# Designing a minibinder for a Frankiaceae metal dependent phosphohydrolase

How does a small protein grip a surface that mixes opposite charges with nonpolar patches? This site on a metal dependent phosphohydrolase from Frankiaceae combines an arginine-rich helix, several acidic side chains and small hydrocarbon groups. A binder must displace water from them and offer suitable partners in return.

Target sequence: MRPEPGIAATESFAAEMHAGQLDKAGEEYIGHPLRVCATVGRTAAAAGVDPVHAQLAALLHDVVEDTPVTLANLAERGYSPQVVATVDALTKRPEEPVRDYLARVAADPAAVVVKHADMADNSDPVRLGRLPAEEADRLTRRYVARRAMLDELVVERAATPPGRHGSG

The starting binder, 80 residues long: MELDFKLFLKYYELVDENAVELKKLQKEYGMTIEEFKEYVLKNEEFQELFKEFKEETGISEDELLKEFMKDILFYIKNSK

Backbone model:
């Protein structure tokens, strides 16, 4: 019966798992999940999402995708089924079309909060300024389109709530 | 150079779909980039997109295909 790890313990775990990884600008990769975590700590409540849930998911959101850690490993460490499910929704699968991936994100409000912060960090013009101008421009355009696609999917889901059977 | 935002979204949705398709066809069949360009030109969704782009901007098929392929290849390189 392991208690769920807190934010500080999860920061340490994510830093350990991402150790030695670099982002596209050559900076330590752990900086990305730390910045996403800080952002969702400020934005989650306004979106009706538990800030701790969003922060844990933000810290872990690339751990399964980019390291040998599995969703089962996260559960074994004591992360709640809700946090594990949010990390799962944020983990792109092999050959998965982007729209299908974003639909899984759209189905989890905490994943939406994290994904918005994730895309904002990936398209931050200061950090993109370290890339060739054409690459930065293509990434910016792609993230504008992906954000709009996610927001459309969130609206569509709100119009057709899941699990509604025989009520009303 | 005004582009309708719905057309902008259609473009990137199709880029995303074709990036996945290209990776699959390269892995399974060894399809070359030149073979994939021919595959794209025969695709009904691409031809519908081109018709709209031509009406909105006057872009040629070759110019649109070049940008489309650049976006596909760039996203494959940077798919994270």
């Amino acid at each position: 019966m392991r208690p769920e790890p807190g934010i500080a313990a999860t920061e340490s775990f994510a830093a350990e798992m991402h150790a030695g990884q670099l982002d596209k600008a050559g900076e330590e990769y752990i900086g990305h999940p730390l910045r996403v975590c800080a952002t969702v700590g400020r934005t989650a409540a306004a979106a009706g999402v538990d800030p701790v849930h969003a922060q844990l998911a933000a810290l872990l959101h690339d751990v399964v995708e980019d390291t040998p850690v599995t969703l089962a490993n996260l559960a074994e460490r004591g992360y709640s089924p809700q946090v594990v499910a949010t990390v799962d929704a944020l983990t792109k699968r092999p050959e998965e079309p982007v729209r299908d991936y974003l639909a899984r994100v759209a189905a989890d409000p905490a994943a939406v909060v994290v994904k918005h912060a994730d895309m904002a960090d990936n398209s931050d013009p200061v950090r993109l300024g370290r890339l060739p101008a054409e690459e930065a421009d293509r990434l910016t355009r792609r993230y504008v389109a992906r954000r709009a696609m996610l927001d459309e999917l969130v609206v569509e889901r709100a119009a057709t709530p899941p699990g509604r059977h025989g009520s009303g | 150079m005004e582009l309708d935002f719905k057309l902008f979204l259609k473009y990137y949705e199709l880029v995303d779909e074709n990036a996945v398709e290209l990776k699959k066809l390269q892995k399974e069949y060894g399809m070359t980039i030149e073979e994939f360009k021919e595959y794209v030109l025969k695709n009904e969704e691409f031809q519908e997109l081109f018709k709209e782009f031509k009406e909105e901007t006057g872009i040629s098929e070759d110019e649109l295909l070049k940008e489309f392929m650049k976006d596909i290849l760039f996203y494959i390189k940077n798919s994270k």

Nothing here is measured: all structures and outcomes are computed. The binder meets the target through helix 1, helix 4 and its C-terminal tail. Mutations always refer to the binder, and each design is built on and compared with the running best, initially the starting sequence.

## The two helices and the tail

After F8M/L9A/D16N, is the binder predicted to attach better? No, it is predicted to attach far less well, and the mutations are dropped. In helix 1, F8 and L9 cover the target's R141, V144, A145 and A148, while D16 touches its V98. The variant has no reliable placement. Lost nonpolar bulk is a plausible cause, but the mutations cannot be judged separately.

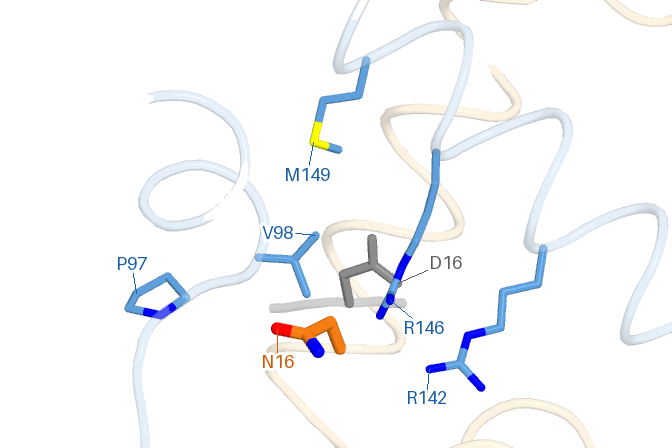
D16N near the target's V98, R142 and R146, with the old side chain gray, the new one orange and target residues blue. Each close-up shows one of several predicted models, with close polar atoms joined by dashes; the text goes by what most predictions agree on, which may be fewer bonds.

Which is expected to bind more strongly, K77Y/K80H or the running best? Neither; the predictions look equivalent, so the starting binder stays. Tyrosine gives up the salt bridge from K77, in helix 4, to the target's E135. In the tail, histidine only grazes the target's Y29 and D66, where K80 makes a hydrogen bond and a salt bridge. Those bonds appear dispensable here.

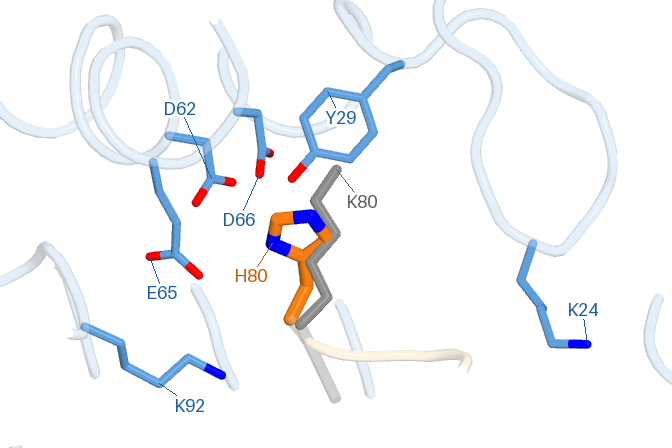
K80H beside the target's Y29, E65 and D66.

If we make D16G/F74I, do we lose predicted affinity? Yes, it falls steeply, and the pair is set aside. D16 lies against the target's V98, and F74, in helix 4, against its E135 and R138. Both side chains shrink, and glycine can loosen a helix, but with no trustworthy model of this complex the cause stays open.

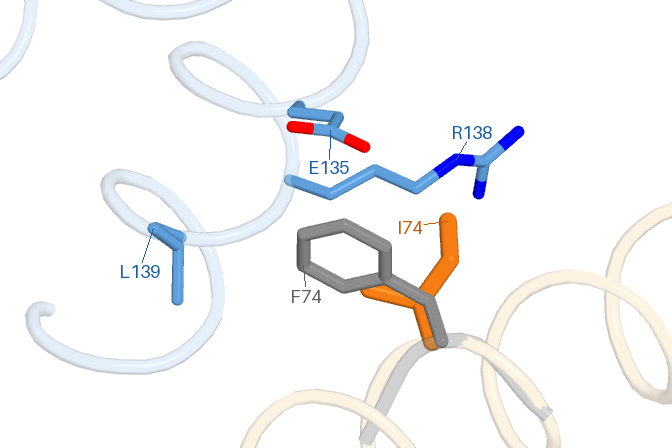
F74I near the target's E135, R138 and L139, with the variant laid onto the earlier design's pose.

Is predicted binding preserved in the N78Y variant? It is preserved and greatly improved, making this the running best. In the tail, N78 touches only the target's K24. Tyrosine keeps that contact, reaches the target's L139 and E135, and hydrogen-bonds to E135, with a backbone hydrogen bond to R142 as well. A large ring with a polar tip seems well suited to this mixed patch. The binder's Y75 also gains a hydrogen bond to the target's K92.

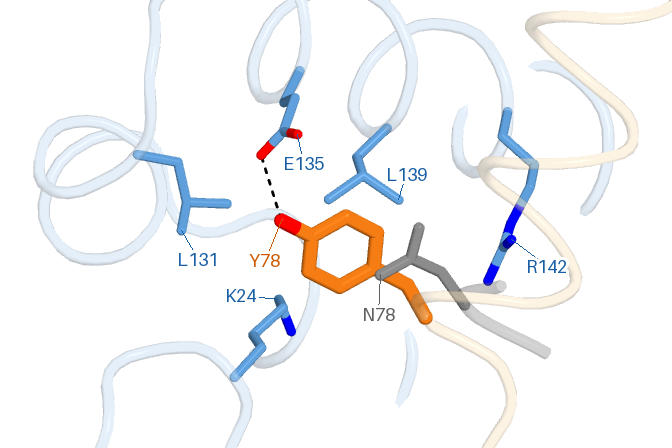
N78Y among the target's K24, E135, L139 and R142.

Is F8W/K80R predicted to strengthen or weaken binding? It is predicted to weaken it, and is not kept. Where K80 now only skims the target, arginine bonds to its Y29 and D66. Tryptophan, however, retains the target's R141 while losing V144 and A145. The larger ring may fit poorly, though the pairing prevents firm blame.

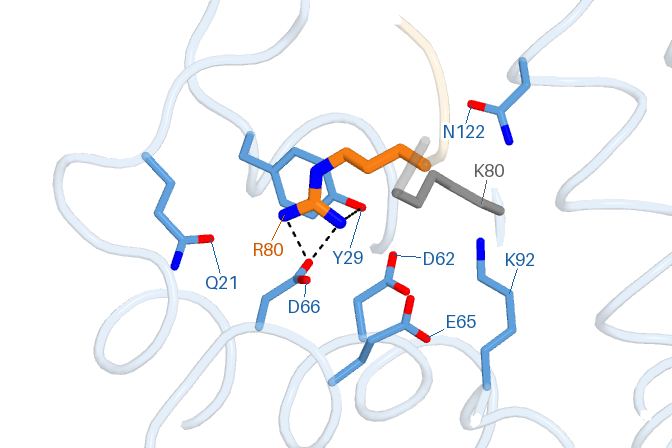
K80R near the target's Y29 and D66.

## Along the target's arginine-rich helix

Is predicted binding diminished in the V20M/D71R variant? Yes, severely, and the running best stands. V20, in helix 1, rests on the target's E95, and D71, in helix 4, forms a salt bridge with its R138. No dependable pose emerges for the variant. Setting arginine opposite arginine probably turns attraction into repulsion, although methionine may contribute.

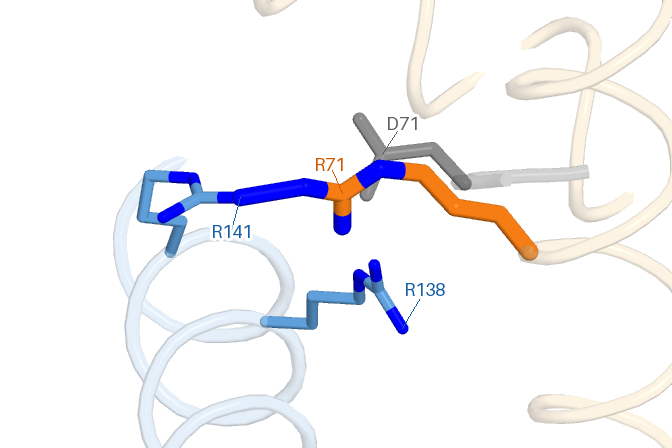
D71R beside the target's R138 and R141.

Does L9K make the binder attach better in the prediction? No, it is predicted to attach less well, so leucine stays. L9 covers the target's A145 and A148. Lysine keeps A148 and finds a salt bridge to the target's E152, but leaves A145. An exposed ion pair apparently fails to repay the loss of nonpolar cover.

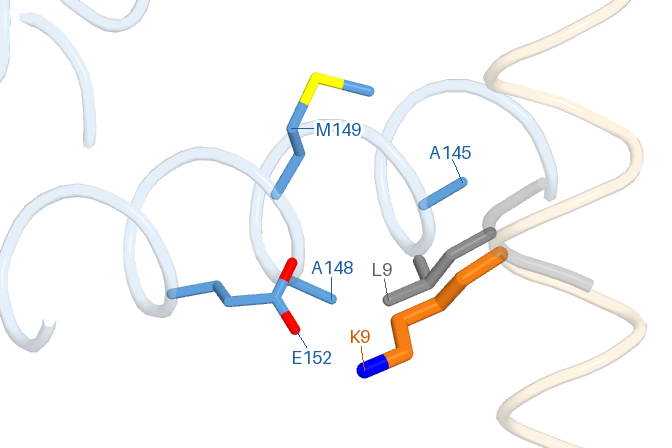
L9K near the target's A145, A148 and E152.

How does Y75R rank against the running best? The running best is predicted to bind much more strongly and is retained. Y75, in helix 4, lies against the target's V98, R142 and R146 and hydrogen-bonds to its K92. Arginine keeps only the R142 contact and brings positive charge close to R142 and R146, so repulsion is a likely explanation. The binder's Y78 also slips off the target's L139.

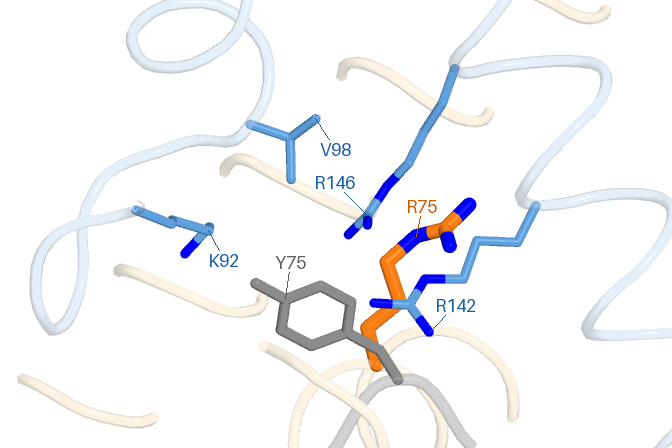
Y75R facing the target's R142 and R146.

Does Y12R/K70R cost predicted affinity? Yes, a great deal, and neither mutation is kept. Y12, in helix 1, hydrogen-bonds to the target's R141 and covers R142 and A145. K70, in helix 4, pairs with the target's E134 but also sits near R138. The variant cannot be placed with confidence. K70R preserves charge, so replacing the ring of Y12 with a cation is the likelier culprit.

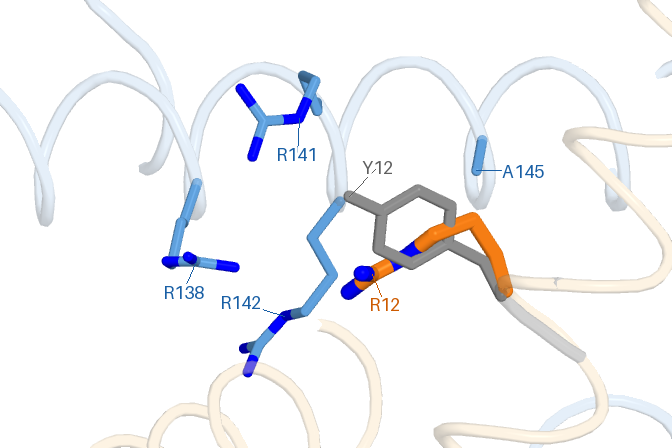
Y12R near the target's R141, R142 and A145, with the variant laid onto the earlier design's pose.

## Helix 1 and the neighboring contacts

Does the E17N/S79P variant preserve predicted binding? Yes, and improves it, becoming the running best. Neither E17, in helix 1, nor S79, in the tail, has a lasting target contact. Asparagine settles against the target's P97 and hydrogen-bonds to the backbone of V98, while the proline position makes a backbone hydrogen bond to its K92. A short amide suits an exposed backbone, and proline may steady the tail; either could account for the gain.

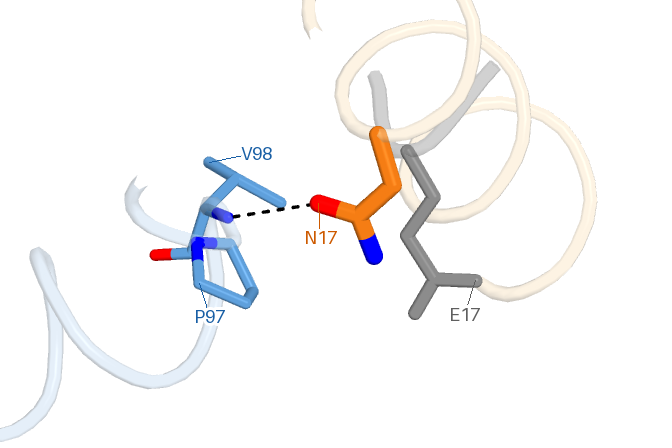
E17N beside the target's P97 and V98.

Should we expect L9I/D16G/Y75D to strengthen or weaken binding? It is predicted to strengthen it, and all the mutations carry forward. Isoleucine keeps the target's A148 and trades A145 for M149. Glycine gives up the salt bridge that D16 now makes to the target's R146. Meanwhile, D75 forms salt bridges with both R142 and R146, where tyrosine only leans on R146.

An acid at position 75 fits the lesson of Y75R, though its share of the gain is not isolated. D16G, earlier part of an unfavorable pair, is evidently tolerated here, perhaps because D75 takes over R146.

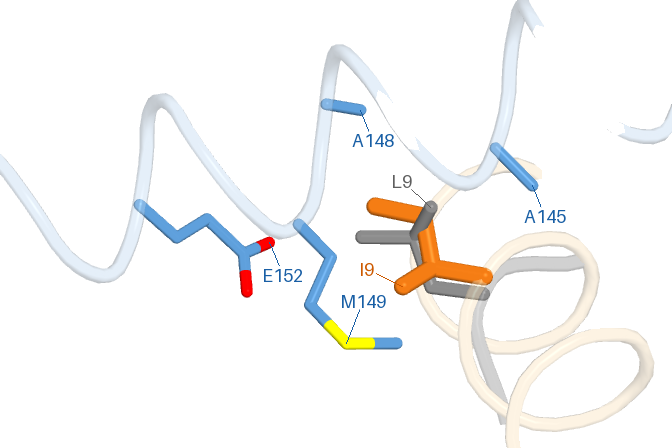
L9I near the target's A145, A148 and M149.

Does F8S/Y12S/N17L diminish predicted binding? Yes, sharply, so it is discarded. F8 and Y12 together blanket the target's helix from R141 to A145, whereas the serines scarcely reach it, and the hydrogen bond to R141 disappears. Leucine still touches the target's P97 but its side chain cannot bond to the V98 backbone. Lost ring surface and lost hydrogen bonds may both matter.

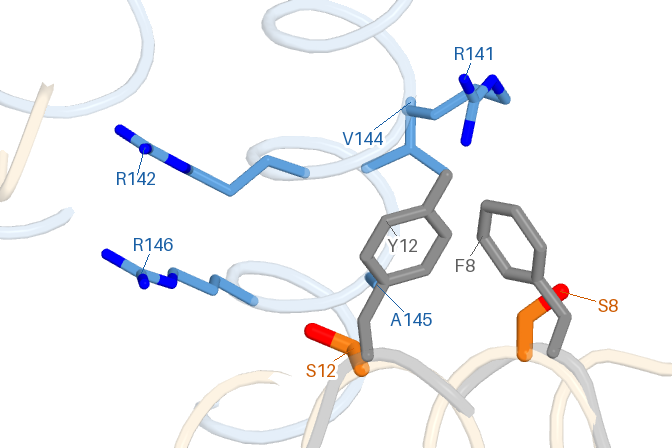
Y12S and F8S opposite the target's R141, R142, V144 and A145.

With V20I, is the binder expected to attach better? No, predicted binding is about as before, and valine stays. Both side chains rest against the target's E95, and the extra carbon finds no new partner.

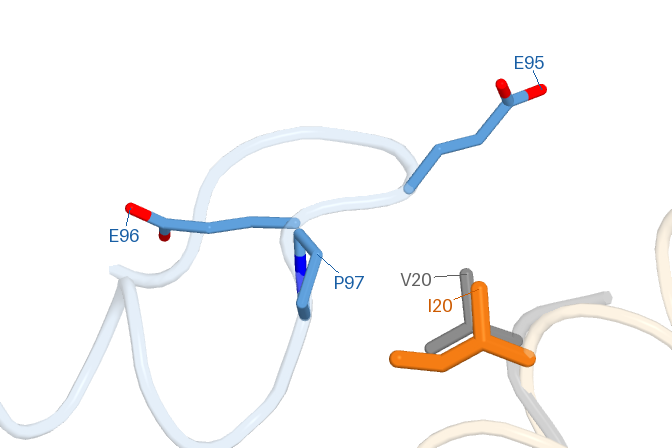
V20I beside the target's E95, E96 and P97.

Between D4S/F8M and the running best, which has the stronger predicted binding? Neither has the edge, so nothing changes. Position 4, in the N-terminal loop, makes no steady contact with either residue. Methionine keeps the target's V144 but lets go of R141 and A145, while the binder's K70 gains a salt bridge to the target's E134. Position 8 apparently need not be aromatic, which makes F8M a less likely cause of the F8M/L9A/D16N result.

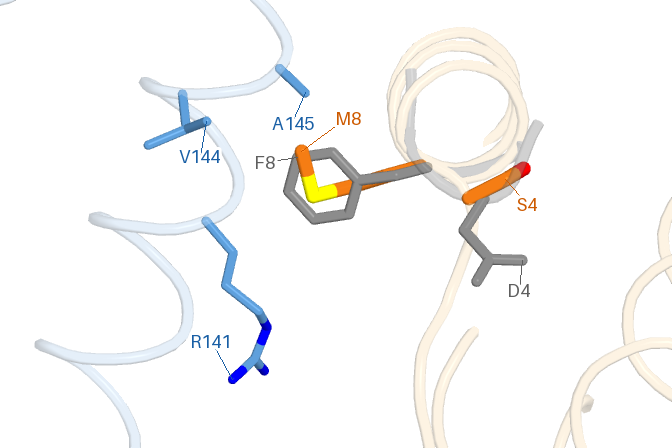
F8M and D4S, shown with the target's R141, V144 and A145.

## Helix 4 and the tail

Do we lose predicted affinity with K70R/D71F/K80M? Yes, it drops heavily, and the design is left behind. R70 pairs with the target's E134, but F71 merely rests on its R138, without the salt bridge of D71. Methionine abandons the salt bridges K80 now makes to the target's D62, E65 and D66, moving to R142 and R146. The binder's Y12 also loses its hydrogen bond to the target's R141. Removing complementary charges probably shifts the fit, though no single mutation can be blamed.

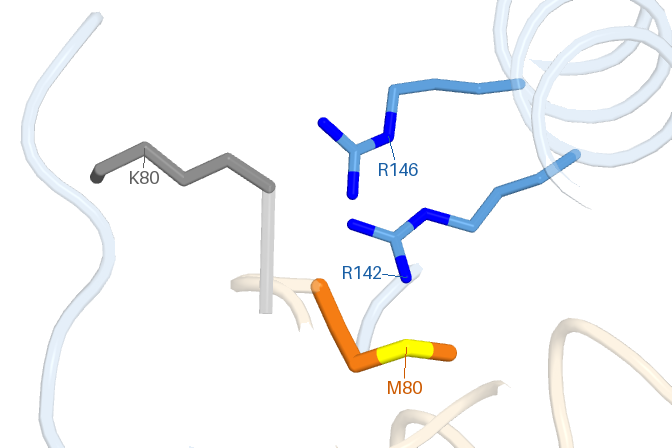
K80M near the target's R142 and R146, with the old binder laid onto the new pose.

Is predicted binding preserved with V20N/K80H? Yes, essentially, and the running best is unchanged. N20 stays against the target's E95 and adds a hydrogen bond to the E96 backbone. Histidine replaces the lysine's salt bridges with close contact to the target's Y29, D62, E65 and D66, including a hydrogen bond to D66. A polar side chain may be enough in this acidic cluster.

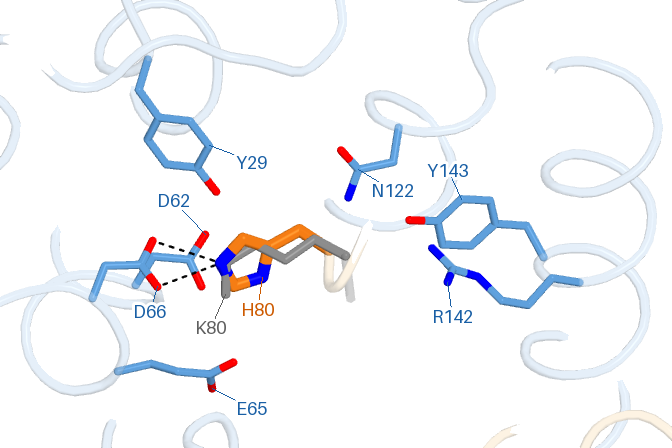
K80H among the target's Y29, D62, E65 and D66.

Is E67A/K80R predicted to bind more strongly or more weakly? Neither; predicted binding stays about the same, and the pair is not adopted. Alanine removes the salt bridge from E67, in helix 4, to the target's R138. Arginine keeps the tail's salt bridges and adds a hydrogen bond to the target's Y29. The effects may cancel, or D71 may suffice as a partner for R138.

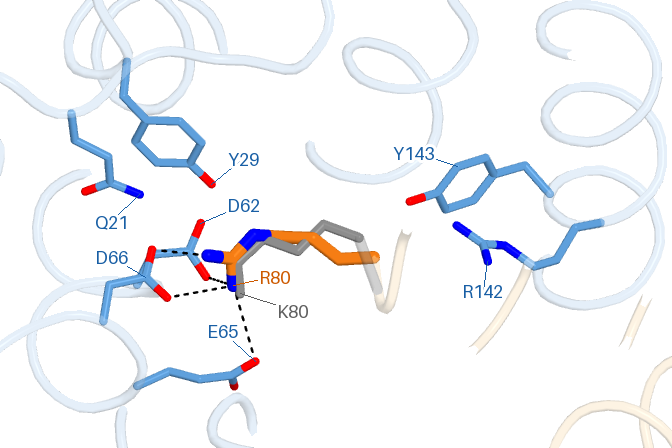
K80R beside the target's Y29, D62, E65 and D66.

Is predicted binding diminished by K23D/F74I? No, it is enhanced, and both mutations are kept. Position 23, in helix 1, has no steady target contact before or after, and isoleucine meets the same target residues as F74: E135, R138 and L139. Nearby, the binder's Y78 gains the target's L131 and L139, and its K70 pairs with the target's E134. The smaller side chain may let Y78 settle, or the added negative charge may help. Given the D16G/F74I result, any benefit from isoleucine may depend on its surroundings.

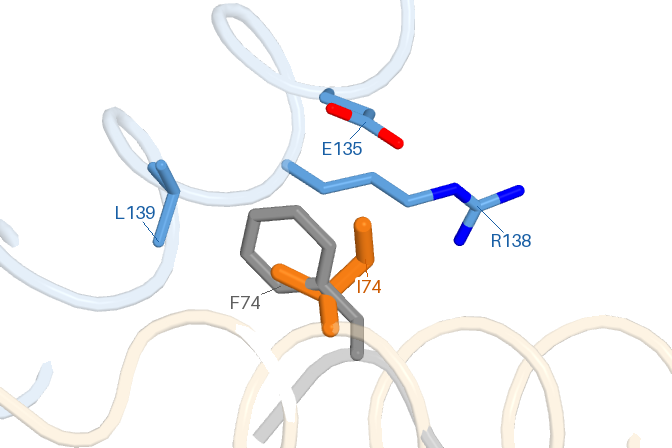
F74I against the target's E135, R138 and L139.

## The whole interface

The best design overall carries L9I/D16G/E17N/K23D/F74I/Y75D/N78Y/S79P. It is predicted to bind far better than the starting binder, with a confidently modelled interface.

Its sequence: MELDFKLFIKYYELVGNNAVELDKLQKEYGMTIEEFKEYVLKNEEFQELFKEFKEETGISEDELLKEFMKDILIDIKYPK

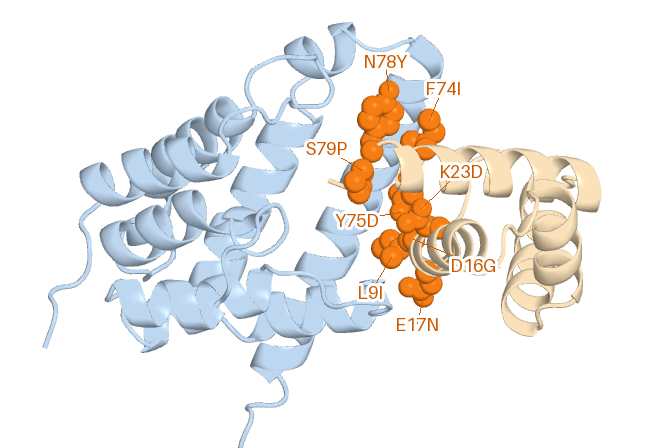
The final complex, with the target pale blue, the binder pale orange and side chains that differ from the start as orange spheres.

What does this target want from a binder? On helix 1, the predictions favor nonpolar cover for the target's V144, A145, A148 and M149: phenylalanine or methionine at binder position 8, and leucine or isoleucine at 9. They also favor keeping Y12 against the target's R141, and N17 beside its V98 backbone.

On helix 4, they favor acids at 71 and 75, facing the target's R138, R142 and R146, with a nonpolar residue at 74. In the tail, tyrosine at 78 gives the clearest single gain, and P79 belongs to a favorable pair. Lysine, arginine or histidine at 80 can serve the target's acidic cluster, while binder positions 4, 20, 67 and 77 look more forgiving.

The predictions argue most directly against lysine at 9 and arginine at 75. From combined mutations, they also caution against arginine at 12 or 71, very small side chains at 8, 9 or 12, tryptophan at 8, and nonpolar replacements at 71 and 80.